How does a small protein grip a surface where hydrocarbon sits among long, flexible, charged side chains? The site on Protein CMSS1 poses this problem: its leucines and isoleucine favor burial, while the neighboring lysines and arginines need water or polar partners.

Target sequence: MASEKRKRKTECDIGKKKKKKKEEAKEVEEEKSDEPSSEPLRVLESAMGLQLSSLELESLREDCILEVPNQCDVQTLGKTVKAAFGGAWREHLCEGSVVEGKVNAGSPAVLIVTSSALRCIDLLRGFRSFTKQCHAAKLFAKHVKLPEQISLLKNRVNIASGTPSRIKKLIDAEALDLSRLQVLVLDMHPDVKGYSLLTLPQVRDEFMEVFKNYFYEAMIKGGLRICLYGYQAGVGLKGKHKKGHTVADT

Starting minibinder, 93 residues: MARRFGGSGITEEQVEEYIRELLERGYITPDEDYDEESFEEPFEGENFEDLLETLLYLLPQNEMEDLSEEDLRAIFRAAIRILRRYRRRRRRR

Structure prediction before any mutation:
């Protein structure tokens, strides 16, 4: 590479010293040497903290994690999720099919989970082609009365977006039907206050309870894929690289 | 012609209608002091989060899709001005 000189490197090890570097190098090497078939295991363990038995881990499908390009915008996220349905997107995401009554009420094909209402709305912008007339279900707002959201879910919907606490209440009330759910999008980005779905302990605990009770089995059986939007293996783990590194920088 | 935010179909009159609905449902009260200048910081403070969250719930999805963060801040500022107006009217009773 030409100019390494224009940018040194670095870096970023800001100080956690030699012994650590050695161990890090080994760990990085081990992670990099993992075969593609074991990457879902690494993601589930490191990003979500799941503690699965050996038998459960052997049952995981290789494609249980839906990958998106690093640092992609919400438009790319929406296109990636649509592509994951293949030809079935016409049946499950197309507004005409949903509106015309071919699916159960309150049974989205895509569920977006974030830590805040603003992030819920931001991610929905990537799915606007599917929500122009069949509006997404907004499963947030702690002051909105639960019966109002239950009533909303008596309509057909292809996409829902919400926060863990409200989503749990709606599943417990049997208003949010998970039987058609094929993609669960988890927003790993921090909101304007710096909180994210899996970094604030209370929110993380609430989400993980919902995940283990309602989403885990579907993932193991292969009917549900998990999309960790904003997760960057090897980068976001420690903020090691400040500045977006930018390596490519740039 | 009604003024619209960011090219959306949302007008200040519609924002006032949303605020009236929130007040009627008891989701917010006009007694709270909402400071427009806090809007320069990202939605800090419990009362701002509740108002923003509830407005985002009520706003029509198809209108919000064309709104930038700056447009949403303008809507929120309009909401605060409207709430202050209701607070003044309530004091006059």
């Amino acid at each position: 590479m030409a100019s390494e000189k224009r940018k040194r490197k670095t870096e970023c090890d800001i100080g956690k010293k030699k012994k650590k570097k050695k161990e890090e190098a080994k760990e990085v090497e081990e992670e990099k040497s993992d075969e593609p078939s074991s990457e879902p295991l690494r993601v589930l363990e490191s990003a979500m903290g799941l503690q699965l038995s050996s038998l459960e881990l052997e049952s995981l499908r290789e494609d249980c994690i839906l990958e998106v390009p690093n640092q992609c915008d919400v438009q790319t996220l929406g296109k990636t999720v649509k592509a994951a349905f293949g030809g079935a997107w016409r049946e499950h995401l197309c507004e005409g099919s949903v509106v015309e009554g071919k699916v159960n009420a309150g049974s989205p094909a895509v569920l977006i989970v974030t830590s805040s209402a603003l992030r819920c709305i931001d991610l929905l912008r990537g799915f606007r082609s599917f929500t122009k007339q069949c509006h997404a279900a907004k499963l947030f707002a702690k002051h909105v009365k639960l019966p109002e959201q239950i009533s909303l879910l008596k309509n057909r919907v292809n996409i829902a977006s919400g926060t863990p606490s409200r989503i749990k209440k709606l599943i417990d009330a049997e208003a949010l039907d998970l039987s058609r759910l094929q993609v669960l999008v988890l927003d790993m980005h921090p909101d304007v206050k710096g909180y994210s779905l899996l970094t604030l302990p209370q929110v993380r605990d609430e989400f993980m309870e919902v995940f283990k009770n309602y989403f885990y089995e579907a993932m193991i059986k292969g009917g549900l894929r998990i999309c960790l939007y904003g997760y960057q293996a090897g980068v976001g783990l420690k903020g090691k690289h400040k500045k977006g590194h930018t390596v490519a920088d740039t | 012609m009604a003024r619209r935010f960011g090219g959306s179909g949302i007008t200040e009159e519609q924002v006032e209608e949303y605020i009236r609905e929130l007040l009627e449902r008891g989701y917010i009260t006009p007694d709270e002091d909402y400071d427009e200048e806090s809007f320069e910081e990202p939605f800090e403070g419990e009362n701002f989060e509740d108002l923003l969250e509830t407005l985002l719930y009520l706003l029509p999805q198809n209108e919000m899709e064309d709104l930038s963060e700056e447009d949403l801040r303008a809507i929120f500022r309009a909401a605060i001005r409207i709430l202050r107006r209701y607070r003044r009217r309530r004091r006059r009773r």

Every structure and binding outcome here comes from computation, and none has been measured. In the starting model, the binder's second helix lies against target A117, L118, I121 and the stretch from K138 to V144. Its third helix reaches toward target H135 and R128. Each trial mutates the best design so far and is compared with it.

In trial 1, Y27M + M64L improves predicted engagement of the target. Binder loop residue Y27 lay against target H143, V144 and K145 and hydrogen-bonded to E148, whereas methionine touches only V144. In the third helix, L64 keeps the contact with target I121 and adds a backbone hydrogen bond to R125. The tyrosine's broader contacts thus seem dispensable. Both mutations are kept.

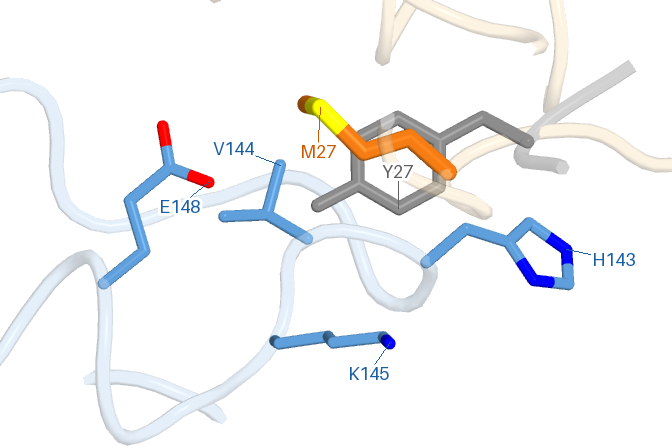
Y27M beside target H143, V144, K145 and E148, with the old side chain gray, the new one orange and target residues blue. Each close-up shows one of several predicted models, with close polar atoms joined by dashes; the text follows the consensus of the predictions, so the two can differ.

With E44D + L59M + E69R in trial 2, predicted binding improves. Binder loop position 44 has no lasting contact before or after, and 59 keeps its backbone bond to target K138. In the fourth helix, R69 gains what glutamate lacked: packing against target L118 and a salt bridge to D122, despite the like charge of R119 nearby. The binder shifts, its F39 meeting target L118 and its Y57 bonding to E148. Credit cannot be divided, and all three mutations carry forward.

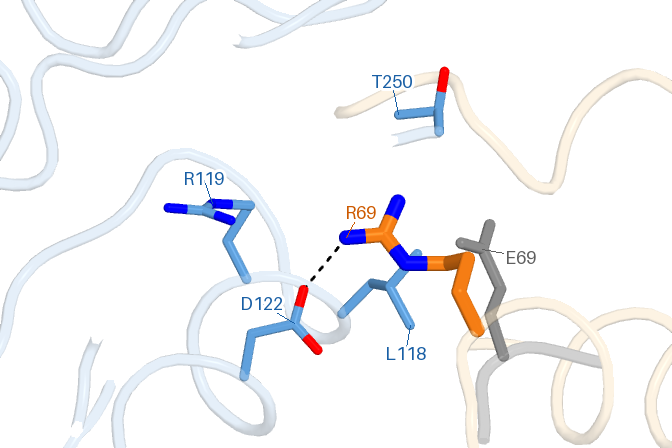
E69R with target L118, R119 and D122.

Trial 3, G45Y + Y57L, is predicted to reduce affinity sharply. Binder G45, in a loop, loses its backbone bond to target K142, and the salt bridge from binder D50 to that lysine also goes. In the second helix, L57 retains the contacts with target K138, F140 and V144, but misses Q149 and, lacking a hydroxyl, cannot bond to E148. Lost reach and a stiffer loop may both contribute. The pair is dropped.

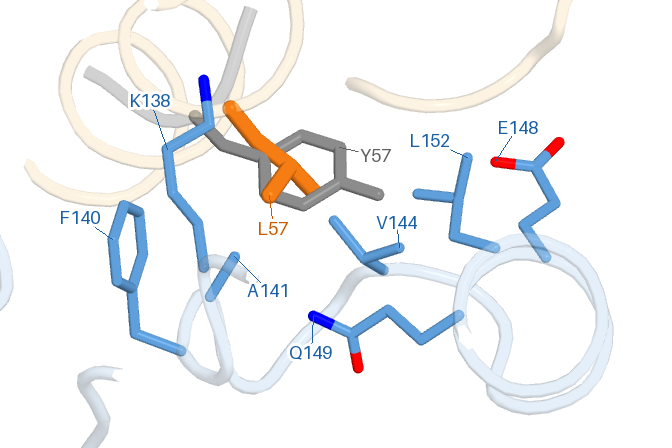
Y57L among target K138, F140, V144, E148 and Q149.

Modelled engagement falls with R25F + D50G in trial 4. Phenylalanine in the binder's first helix gives up the salt bridge to target E148 and finds no replacement. Glycine in the second helix surrenders the salt bridge to target K142 and the hydrogen bond to H143, which it now only grazes. Binder Y57 also loses its bond to E148. Removing complementary charges is a plausible cause, and neither mutation stays.

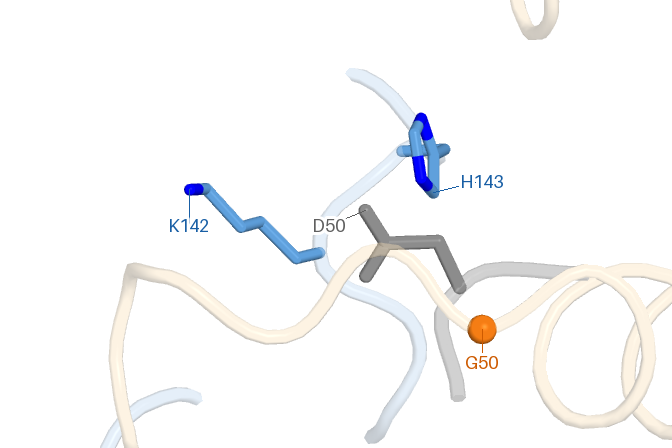
D50G next to target K142 and H143.

With D44E + P60Y in trial 5, predicted binding weakens greatly. Binder D44 had no stable contact and P60 merely brushed target K138; the variant cannot be placed reliably, so its contacts are unknown. Since earlier designs tolerated E44, suspicion falls on replacing the proline, whose ring may shape the loop before the third helix. Both mutations are discarded.

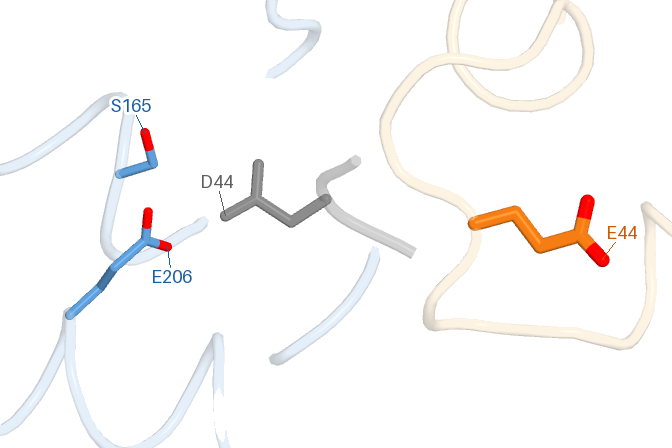
D44E near target S165 and E206, with the variant laid onto the earlier design's pose.

Trial 6, E65R + R69F, lowers expected affinity. Third-helix R65 still lies against target R128 and gains a backbone bond to R125, but a salt bridge has become a meeting of like charges. Binder F69 retains target L118 while giving up the bridge to D122. The pose moves, and binder F39 leaves L118. Repulsion from the target's arginines may be part of the cost. The pair is set aside.

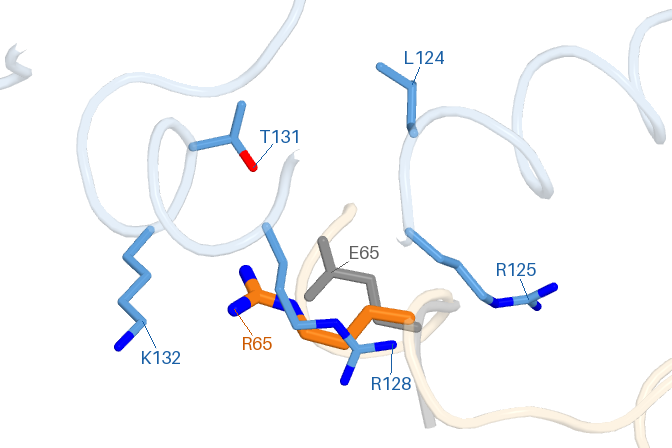
E65R with target L124, R125 and R128.

Predicted engagement declines with G45D + M59W in trial 7. Binder position 45 again loses its bond to target K142, while W59 makes only the backbone bond to K138 that methionine made. Binder D44 and E46 gain salt bridges to target K193 and K142, respectively, but binder Q61 loses its bonds to T131 and A136. The new charge pairs apparently do not compensate, and the mutations are not kept.

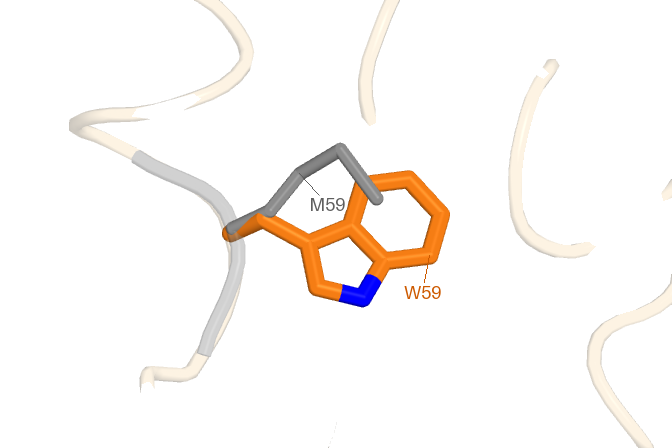
M59W, with no target residue close enough to be drawn.

With Q61E + R69E in trial 8, modelled binding holds roughly steady. Third-helix E61 preserves the hydrogen bonds to target T131 and the A136 backbone, and adds packing against R128. Binder E69 abandons target L118 and D122, and F39 slips off L118 as the pose changes. Either R69 contributes little or E61 offsets its loss. The best design so far is unchanged.

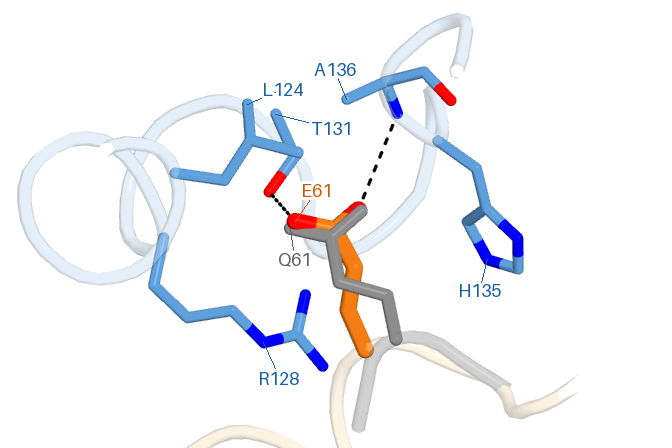
Q61E with target R128, T131, H135 and A136.

Trial 9, E40W + G45Q + L64Y, is computed to reduce affinity. Binder loop residue 40 loses contact with target V192, and 45 its bond to K142. Y64 only reproduces leucine's contacts with target I121 and R125, while binder Q61 lets go of the A136 backbone and E65 stops packing against R128. Every replacement of G45 has now broken the same bond, suggesting that glycine's backbone freedom matters, though it never changes alone. All three mutations are dropped.

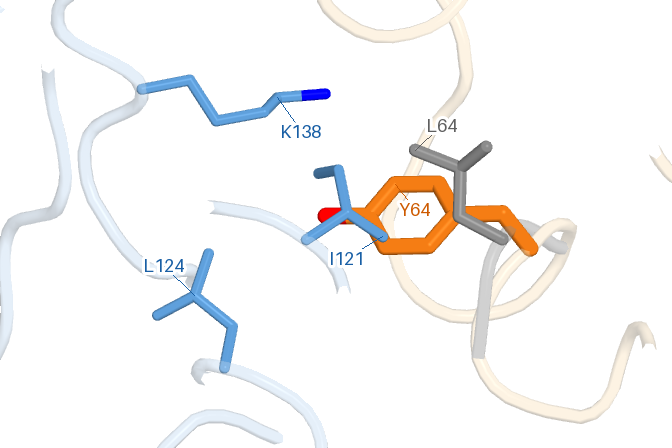
L64Y beside target I121, L124 and K138.

Predicted engagement rises with E65L + A74D in trial 10. Binder L65 trades the salt bridge to target R128 for packing along L124, R125 and R128, plus a backbone bond to R128. Arginine's stem is hydrocarbon, which probably suits leucine. D74, in the fourth helix, stays clear of the target like the alanine before it. Binder Q61 settles against target H135 and A136 and N62 bonds to H135, although the bonds from Q61 to T131 and from L64 to R125 disappear. Both mutations carry forward.

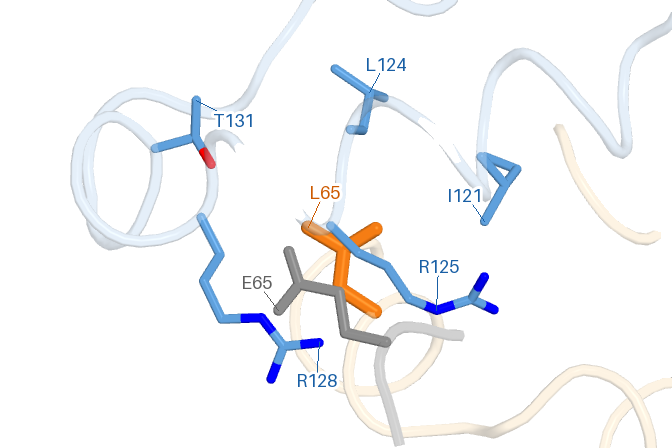
E65L with target I121, L124, R125 and R128.

With P30A + E37L in trial 11, predicted binding improves. Neither binder loop position holds a contact before or after, so direct interactions do not explain the gain. Nearby, binder E41 acquires a hydrogen bond to target S116 and a backbone-to-backbone bond with V192, perhaps because the loop settles differently. The pair is retained.

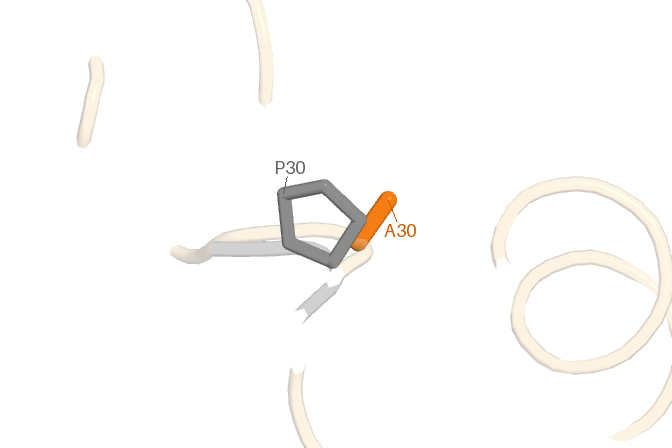
P30A, with no target residue within drawing range.

Trial 12, L52A + L64I, lowers modelled affinity. Second-helix L52 only skimmed target L118, and alanine makes no lasting contact; binder I64 still meets target I121. Binder Y57 gains packing against target E148, but E41 loses its bonds to S116 and V192, and P42 leaves K193. The smaller alanine or the β-branched isoleucine, less suited to a helix, may disturb the binder's own packing. Neither is adopted.

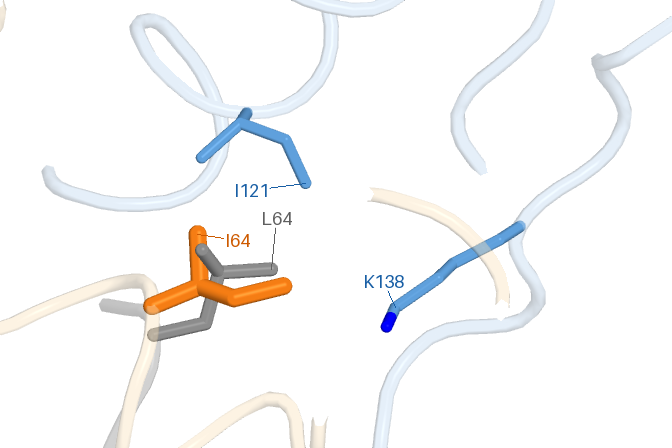
L64I next to target I121 and K138.

Computed engagement drops with E53D + R84V in trial 13. Second-helix D53 stays against target A117 and A141 but, one carbon shorter, no longer bonds to the K142 backbone. Position 84, in the fourth helix, has no stable contact in either form. The binder shifts, breaking the bonds from its E41 to target S116 and V192 and separating its P42 from D191. The pair is discarded.

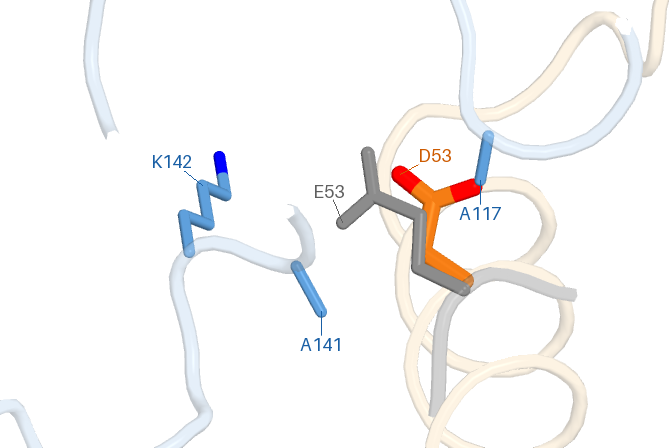
E53D with target A117, A141 and K142.

With E53D + T54L + Q61L in trial 14, predicted binding stays about level. Binder D53 again misses the target's K142 backbone, but neighboring L54 rests against H143, which threonine scarcely reached. Binder L61 loses the hydrogen bond to target A136 while extending its packing from H135 and A136 to K138. Binder L64 regains its backbone bond to target R125, and N62 loses one to K132. Added packing may balance the lost bonds. These mutations are not kept.

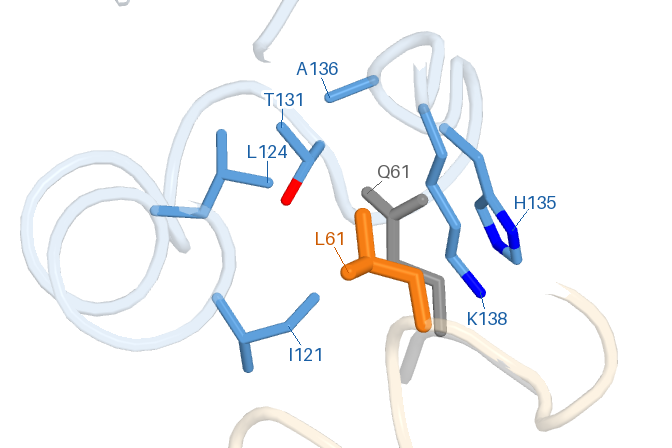
Q61L among target T131, H135, A136 and K138.

The best design overall comes from trial 11 and carries Y27M + P30A + E37L + E44D + L59M + M64L + E65L + E69R + A74D. It is predicted to bind far better than the start, with a confidently modelled interface.

Final sequence: MARRFGGSGITEEQVEEYIRELLERGMITADEDYDELSFEEPFDGENFEDLLETLLYLMPQNELLDLSREDLRDIFRAAIRILRRYRRRRRRR

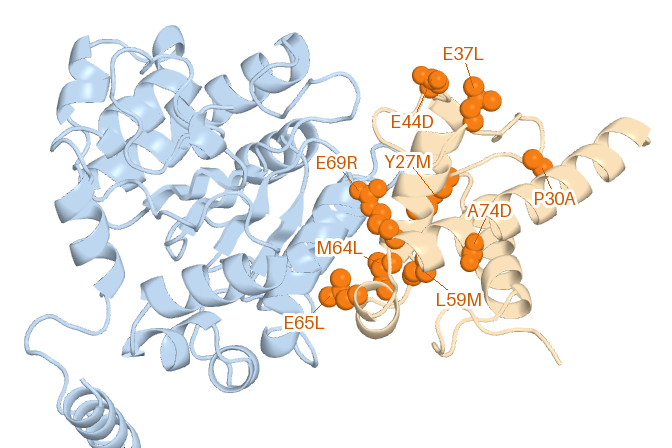
The final complex, with the target pale blue, the binder pale orange and side chains that differ from the start as orange spheres.

For this target, the predictions favor a hydrophobic center bordered by matched polar groups. Binder L56, never varied, covers target A117, L118, I121 and F140, while the backbone at 56, 57 and 59 bonds to target K138. The favored binder has tyrosine at 57 to reach target V144 and Q149, leucine at 64 against I121, and leucine at 65 along L124, R125 and R128. At the border it pairs R25 with target E148, D50 with K142 and H143, E53 with the K142 backbone, and D66 with R128. Positions 61 and 69 appear more forgiving.

The predictions also favor keeping binder G45, P60 and L52, and a loop that lets E41 reach target S116 and V192. They weigh against removing the charges at 25 and 50, shortening 57, or placing a positive charge at 65. Because the mutations always come in groups, each preference remains an inference.